# An antibody Fv against GrdX protein from Lactobacillales

Target sequence: MKIITNNPLVAKEIDNIPIDFIEGSYRDVLLKAHRDIVENSYALLTHPLSGSIKPNETVYKSIIVAPQKSHSVDMESLVIVEKAIDVYDHFQEMRKTPDWNERILEDFAVVDFHIIQGAISQIQVPPRYL

Starting heavy (HC) and light (LC) chains, each numbered sequentially: VH: EVQLVESGGGLVKPGGSLKLSCTASGFTSDDDVFSWVRQTPEKRLEWVAFIFLEFNLTYYPDTVKGRFTISRDNAENTLYLQMSSLKSEDTAIYYCAREAWILSSYWGLGTTLTVSS VL: DIQMTQSPSSLSASLGGRVTITCKASQDIGKRLAWYQHKPGKGPRLLIHYADLLLPGIPSRFSGSGSGRDYSFSISNLEPEDVATYYCLQKGPYYSFGAGTKLELK

Here is the predicted structure of the unmutated complex.
């Protein structure tokens, strides 16, 4: 599995999972996930939108994807990422993401880092019993 | 399996108002997207409203913007299409559709609106 | 808004035959195109997503292809249950339908 991210804190602090770092916007992260799903048979392990943060408020997003053994397109992942791009674009039409100062950008980076770290823990936690 | 049931159609005079309902009989989640789509007497399909439930994000084509409002009942799995200032061109069968379900299509049977004198 | 030009408006074909329906978009839609089947008294049924991906349970005699602005849908080995109206749908940020193609058997 790998993390697709534009968040420099995620790229800096997570060293046990391959990082696919995107020098770009939230939308560019969504587009890379879309390409990996369609062209490289990846499936989403995390949702491309955060239900707690509107996609026109934060600039940062991290997404965990995993390769499939088959070389087919994972249709569920494709539908989810297509919907996420559409929702992102509708939010941007309503209001563009503000030009945040550095302190607020750091806060959004920390929030995205904690969300993705929690997702990693849920994916990697083994059962307590055998 | 999820079913969508549209209701509330009828005969209305031009300039009138009508509210359509769409009730989901199965599980829905806050990240669901719903649309209203209509089929005209000429058998054309036209999209008329969109809602993303998570943020109550709504969107409309220019042909109905300002006249139609999609909404959700917070207590029920029911979506509404409030229509006002109705025109003869709004005569159609109205379908409620749950978006982005690649494994199945959840279009209902529709409810008919007729706008005439 | 993206315009979808669907051709032909109607078709007549024999059992066991093959038909092809086309849709042309007014701009590149990146394969974000679906094909629907609509029969009288029923709601529309999704057959194909992303131009060429068949939904589970859809017979392989249905197929789709295309990229950019130009898309095709074909039915081979036509069966009586294939009598329907077929629509393409562009699934970008705003939905646009083709005008539909009515398929009849000879």
């Amino acid at each position: 599995m790998k993390i697709i991210t534009n968040n420099p804190l995620v790229a800096k602090e997570i060293d046990n999972i391959p990082i696919d770092f995107i020098e770009g916007s939230y939308r560019d992260v969504l587009l890379k996930a879309h390409r990996d799903i369609v062209e490289n048979s990846y499936a989403l392990l995390t949702h491309p939108l955060s239900g707690s943060i509107k996609p026109n408020e934060t600039v940062y997003k991290s997404i965990i994807v995993a390769p499939q053994k088959s070389h087919s397109v994972d249709m569920e992942s494709l539908v989810i990422v297509e919907k996420a791009i559409d929702v992102y674009d509708h939010f941007q039409e309503m209001r563009k993401t503000p030009d945040w100062n550095e302190r607020i950008l750091e806060d959004f980076a920390v929030v995205d880092f904690h969300i993705i770290q929690g997702a990693i823990s849920q994916i990697q936690v083994p059962p307590r019993y055998l | 399996e999820v079913q969508l049931v549209e209701s509330g159609g009828g005969l209305v005079k031009p300039g009138g108002s009508l509210k359509l309902s769409c009730t989901a009989s199965g599980f829905t989640s806050d990240d669901d997207v719903f649309s209203w789509v209509r089929q005209t007497p000429e058998k054309r399909l036209e999209w008329v409203a969109f809602i993303f439930l998570e943020f109550n994000l709504t969107y409309y084509p220019d042909t109905v913007k300002g006249r139609f409002t999609i909404s959700r009942d917070n207590a029920e799995n029911t979506l509404y299409l409030q229509m006002s200032s109705l025109k003869s061109e709004d005569t159609a069968i109205y379908y409620c559709a749950r978006e982005a379900w690649i494994l199945s299509s959840y279009w209902g049977l529709g409810t008919t609106l007729t706008v005439s004198s | 808004d993206i315009q979808m030009t669907q051709s032909p408006s109607s078709l007549s074909a024999s059992l066991g035959g093959r038909v092809t329906i086309t849709c042309k978009a007014s701009q590149d839609i990146g394969k974000r195109l679906a094909w629907y089947q609509h029969k009288p008294g029923k709601g529309p049924r999704l057959l194909i997503h992303y131009a060429d991906l068949l939904l589970p349970g859809i017979p392989s005699r249905f197929s789709g292809s295309g990229s950019g602005r130009d898309y095709s849908f074909s039915i081979s080995n036509l069966e009586p249950e294939d009598v329907a109206t077929y629509y393409c749908l562009q699934k970008g940020p705003y939905y646009s339908f083709g005008a539909g193609t009515k398929l009849e058997l000879k």

Every structure and binding outcome here is a computed prediction rather than a measurement.

## The loops near target Leu49 and Phe91

Q: In trial 1, what happens to predicted binding if we swap HC phenylalanine 55 to aspartate and LC lysine 91 to tyrosine?

A: It gets far weaker, and the starting design remains the current lead. HC Phe55 in CDR-H2 rests against target Lys54, Pro55 and Phe91, while LC Lys91 in CDR-L3 only grazes target Asp86. The variant cannot be placed reliably, so its contacts are unknown. A charge may suit the ring's largely nonpolar site poorly, but either swap could be responsible.

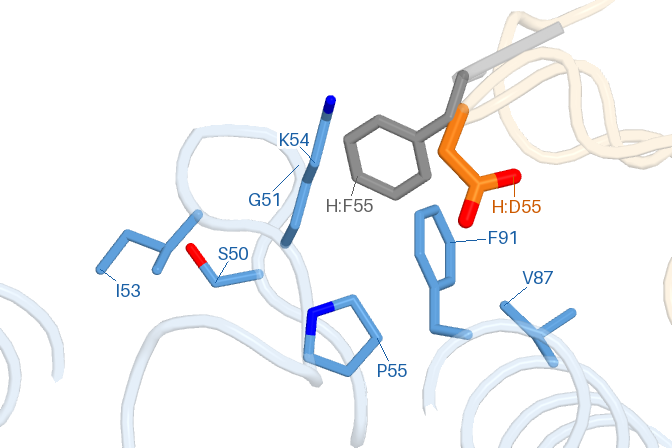
HC phenylalanine 55 to aspartate, overlaid on the earlier pose near target Lys54, Pro55 and Phe91, with the old side chain gray, the new one orange and target residues blue. The close-ups each come from a single predicted structure, whose polar contacts are dashed; the text counts only contacts that most of the models share.

Q: In trial 2, does swapping HC aspartate 31 to tyrosine and HC phenylalanine 52 to tyrosine strengthen or weaken the modelled complex?

A: It strengthens it, and both swaps enter the current lead. In CDR-H1, HC Asp31 hardly reaches target His47, whereas tyrosine lies against His47 and Ser50. HC Tyr52 keeps phenylalanine's contacts with target Leu49 and Val87, and LC Tyr95 gains a hydrogen bond to target Lys83. The added ring plausibly helps, though neither swap is tested alone.

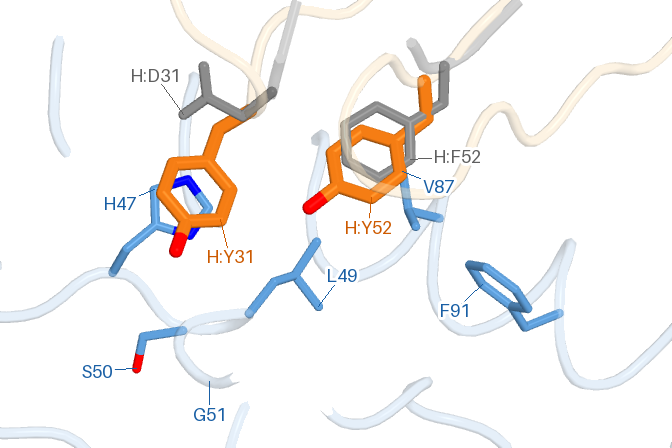
HC aspartate 31 to tyrosine and HC phenylalanine 52 to tyrosine, with target His47, Leu49, Ser50 and Val87.

Q: Up, down or flat in trial 3: predicted binding after HC phenylalanine 55 to tyrosine and LC tyrosine 95 to arginine?

A: Flat, so neither is kept. HC Tyr55 still meets target Phe91, trading Ser52, Ile53 and Lys54 for Pro55, Val87 and a hydrogen bond to the Ser50 backbone. LC Arg95 loses tyrosine's bond to target Lys83 and finds no lasting partner. Gains and losses may cancel.

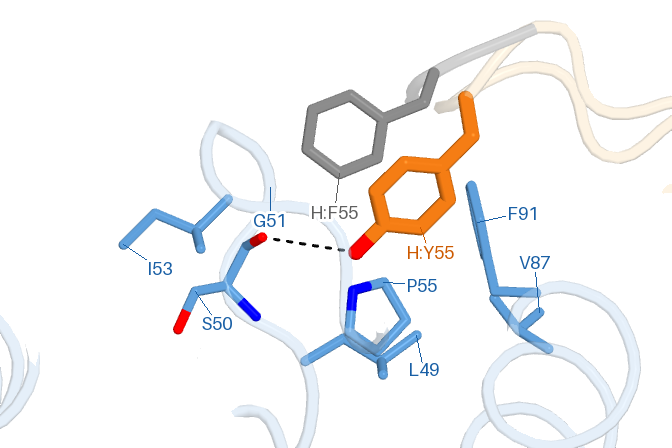
HC phenylalanine 55 to tyrosine, with target Ser50, Pro55, Val87 and Phe91.

## CDR-H3 and the other HC loops

Q: For trial 4, does HC tryptophan 101 to aspartate favour or disfavour predicted binding?

A: It favours binding and joins the current lead. The tryptophan, in CDR-H3, only brushes target Glu76, and the aspartate makes no stable contact. Its neighbour HC Ile102 now packs against target Val79. Shedding an underused bulky ring may let the loop settle, but the contacts explain little.

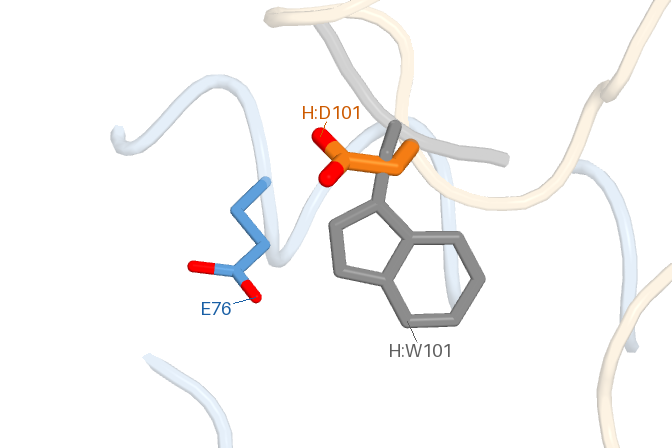
HC tryptophan 101 to aspartate, with target Glu76.

Q: In trial 5, is the HC isoleucine 102 to serine variant predicted to bind worse?

A: No, about equally, and the current lead stands. The small, polar serine gives up isoleucine's contact with target Val79 and just skims Glu76, while HC Leu57 picks up target His90. The Val79 contact therefore seems dispensable at this position.

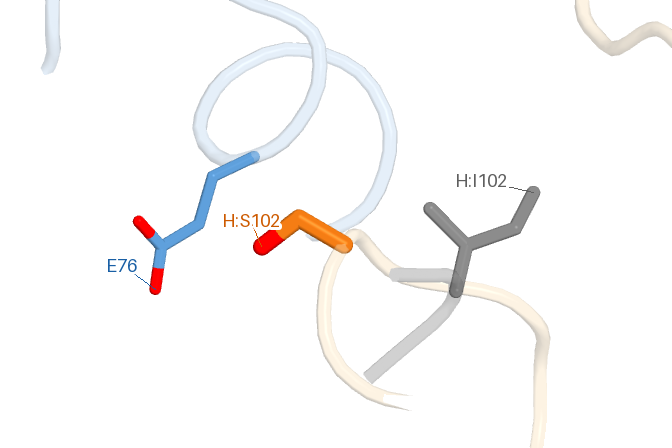
HC isoleucine 102 to serine near target Glu76, with the old binder overlaid on the new pose.

Q: In trial 6, what happens to predicted binding with HC glutamate 54 to isoleucine and HC leucine 103 to glycine?

A: It improves, and both carry forward. HC position 54 goes from grazing target Gly51 to grazing Leu49, and HC Gly103 loses leucine's contact with target Met75. Nearby, HC Tyr52 trades target Leu49 for His90, HC Phe55 gains Pro55 and HC Ile102 gains Glu76. The benefit may be indirect and cannot be assigned to either swap.

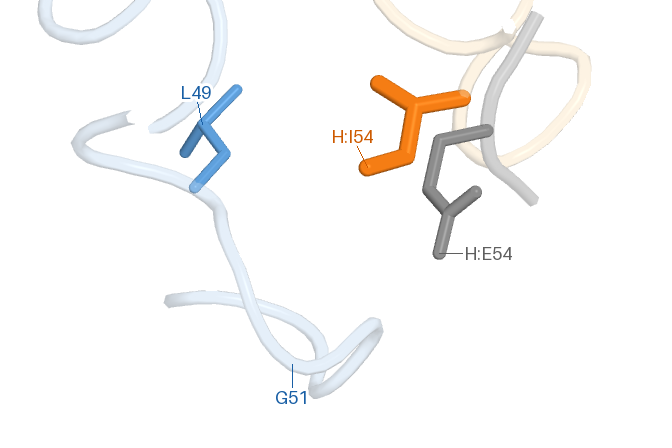
HC glutamate 54 to isoleucine, with target Leu49 and Gly51.

Q: In trial 7, does HC phenylalanine 55 to tyrosine, on its own, strengthen or weaken the modelled complex?

A: It does neither and is not kept. HC Phe55 now spans target Ser52 through Pro55, plus Val87 and Phe91. Tyrosine retains most of this packing and hydrogen-bonds to the target's Ile53 backbone. The shared ring appears to matter more than the hydroxyl.

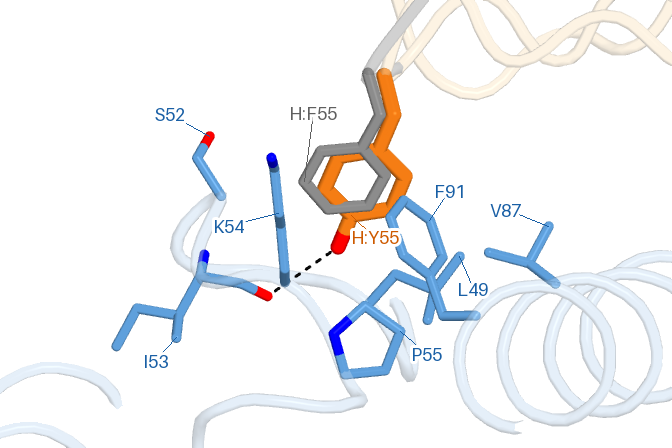
HC phenylalanine 55 to tyrosine, with target Ile53, Lys54, Pro55, Val87 and Phe91.

Q: Up, down or flat in trial 8: predicted binding after HC threonine 28 to isoleucine and HC isoleucine 102 to serine?

A: Up, and both enter the current lead. HC position 28 has no stable target contact either way, and HC Ser102 only skims target Met75 and Glu76, where isoleucine packed against Glu76. Elsewhere, hydrogen bonds form from HC Asp101 to target His47 and, through the backbone, between HC Tyr31 and target Lys83. LC Arg32 also stops crowding that like-charged lysine. Serine alone was neutral in an earlier lead, so the source of this shift is uncertain.

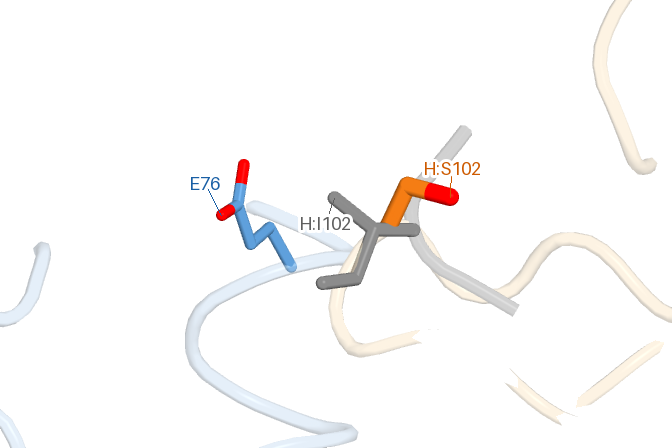
HC isoleucine 102 to serine, with target Glu76.

Q: For trial 9, do HC tyrosine 59 to phenylalanine and HC alanine 100 to proline favour or disfavour predicted binding?

A: They disfavour it and are dropped. HC Phe59 keeps tyrosine's contact with target His90, and HC Pro100 presses on target Glu76 and Val79, where alanine merely brushed Val79. However, HC Asp101 loses target His47 and Ile80, and the bond between HC Tyr31 and target Lys83 disappears. Rigid proline may distort CDR-H3, though the missing hydroxyl could also matter.

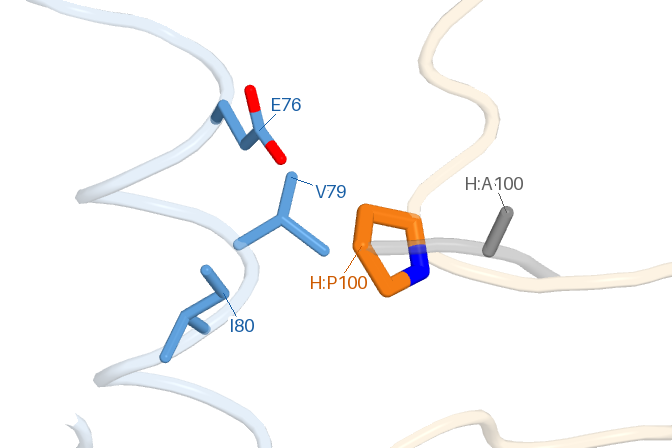
HC alanine 100 to proline, with target Glu76, Val79 and Ile80.

## Around target Lys83, His90 and Phe91

Q: In trial 10, is the variant with HC valine 33 to proline and LC proline 93 to phenylalanine predicted to bind worse?

A: Yes, far worse, and the current lead stands. HC Pro33 meets target Lys83 as valine does. LC Phe93 covers target Asp86, Val87 and His90, and its backbone hydrogen bond moves from His90 to Asp86. HC Tyr31 loses its bond to target Lys83, and HC Tyr52 its packing there. Adding or removing a proline can reshape a loop, which may outweigh the new contacts.

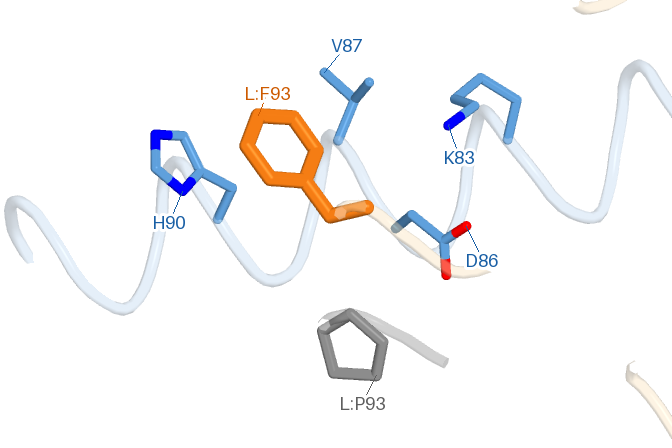
LC proline 93 to phenylalanine, with target Asp86, Val87 and His90.

Q: In trial 11, what happens to predicted binding with HC tyrosine 52 to glycine and HC leucine 57 to phenylalanine?

A: It gets far weaker, so neither is kept. Glycine forfeits HC Tyr52's packing against target Lys83, Val87 and His90. HC Phe57 meets target Val87, His90 and Phe91, just as leucine does, and HC Asp101 loses its bond to target His47. A gap left by the tyrosine is a likely cause, although the swaps are not separated.

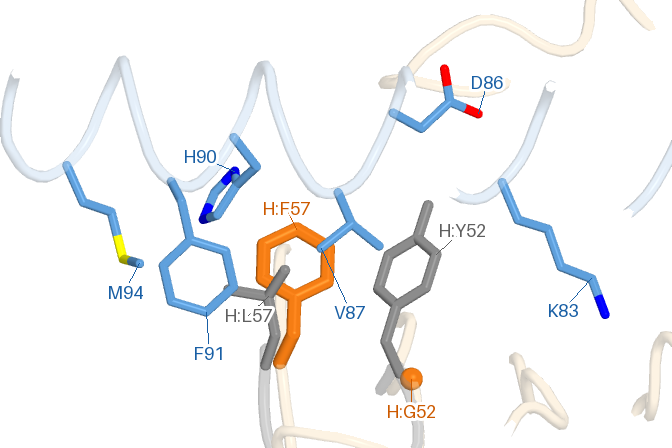
HC tyrosine 52 to glycine and HC leucine 57 to phenylalanine, with target Lys83, Val87, His90 and Phe91.

Q: In trial 12, does swapping HC phenylalanine 55 to glycine and HC glycine 103 to proline strengthen or weaken the modelled complex?

A: It weakens it, and both are dropped. HC Gly55 abandons target Ser52 through Pro55 and Val87, scarcely reaching Phe91. HC Pro103 sits against target Met75 and Val79, which glycine only grazes. That gain probably cannot replace the ring, and proline may carry its own cost.

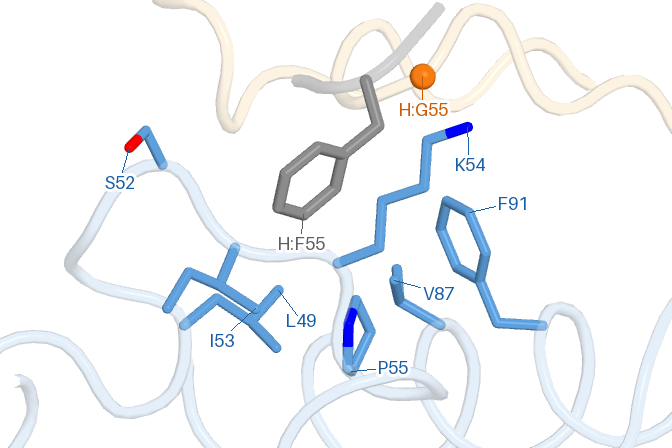
HC phenylalanine 55 to glycine, with target Ser52 through Pro55, Val87 and Phe91.

## Around target His47

Q: Up, down or flat in trial 13: predicted binding after HC tyrosine 31 to arginine and HC phenylalanine 55 to serine?

A: Far down, and the current lead stands. HC Arg31 keeps target His47 but loses Leu49 and the backbone bond with Lys83. HC Ser55 holds only target Phe91, and HC Asp101's bond to target His47 goes too. Polar replacements seem to cover these surfaces poorly, though each swap's share is unknown.

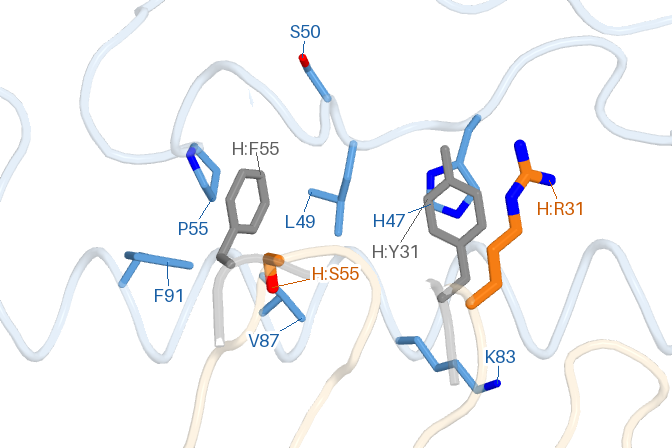
HC tyrosine 31 to arginine and HC phenylalanine 55 to serine, with target His47, Leu49, Lys83 and Phe91.

Q: For trial 14, do HC aspartate 101 to glutamate and LC histidine 49 to glycine favour or disfavour predicted binding?

A: They disfavour it and are not kept. The longer HC Glu101 retains target His47 and Ile80 but loses aspartate's salt bridge to Lys83. In the framework, LC Gly49 gives up histidine's packing against target Met75 and Val79 and its hydrogen bond to Glu82. Either loss could explain the decline.

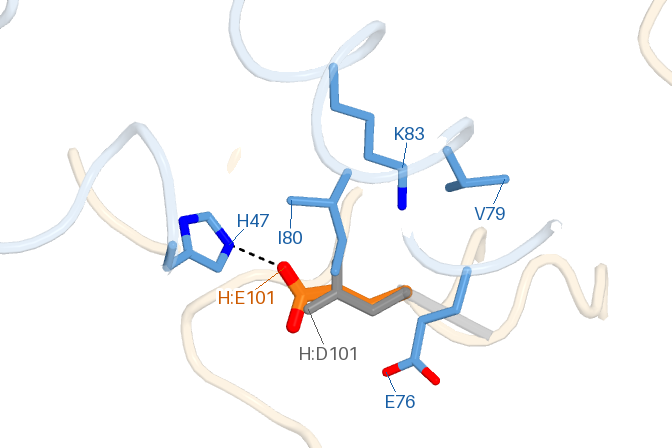
HC aspartate 101 to glutamate, with target His47, Ile80 and Lys83.

## The whole interface

The best design comes from trial 8 and carries HC Ile28, Tyr31, Tyr52, Ile54, Asp101, Ser102 and Gly103. It is predicted to bind far better than the start, with a confidently modelled interface.

Final sequence: VH: EVQLVESGGGLVKPGGSLKLSCTASGFISDYDVFSWVRQTPEKRLEWVAFIYLIFNLTYYPDTVKGRFTISRDNAENTLYLQMSSLKSEDTAIYYCAREADSGSSYWGLGTTLTVSS VL: DIQMTQSPSSLSASLGGRVTITCKASQDIGKRLAWYQHKPGKGPRLLIHYADLLLPGIPSRFSGSGSGRDYSFSISNLEPEDVATYYCLQKGPYYSFGAGTKLELK

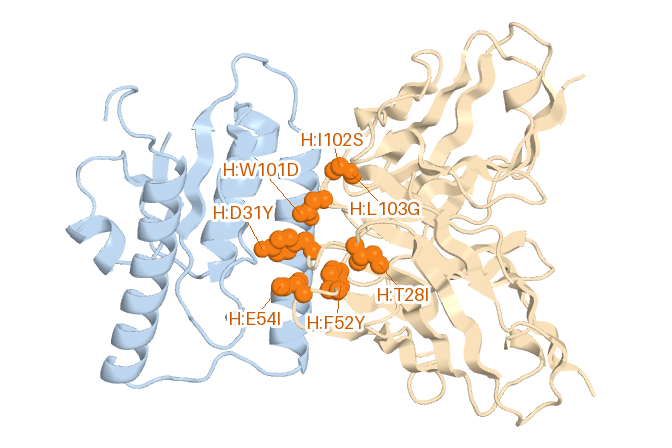
The final complex, with the target pale blue, the binder pale orange and side chains that differ from the start as orange spheres.

The predictions favour aromatic rings on the HC: tyrosine at 31 against target His47 and Leu49, tyrosine at 52 against Lys83, Val87 and His90, and phenylalanine or tyrosine at 55 against Pro55 and Phe91. HC Val33, Leu57 and Tyr59 complete this packing.

They also favour polar partners for the target's charges: HC Asp101 for Lys83, LC Arg32 for Glu82 and Asp86, LC His49 for Glu82 and LC Tyr94 for Glu93. HC positions 102 and 103 can be small.

With the caveat that these swaps come in pairs, the predictions argue against stripping the rings from HC 31, 52 or 55 or LC 49, lengthening HC Asp101, adding prolines to CDR-H1 or CDR-H3, and replacing LC Pro93.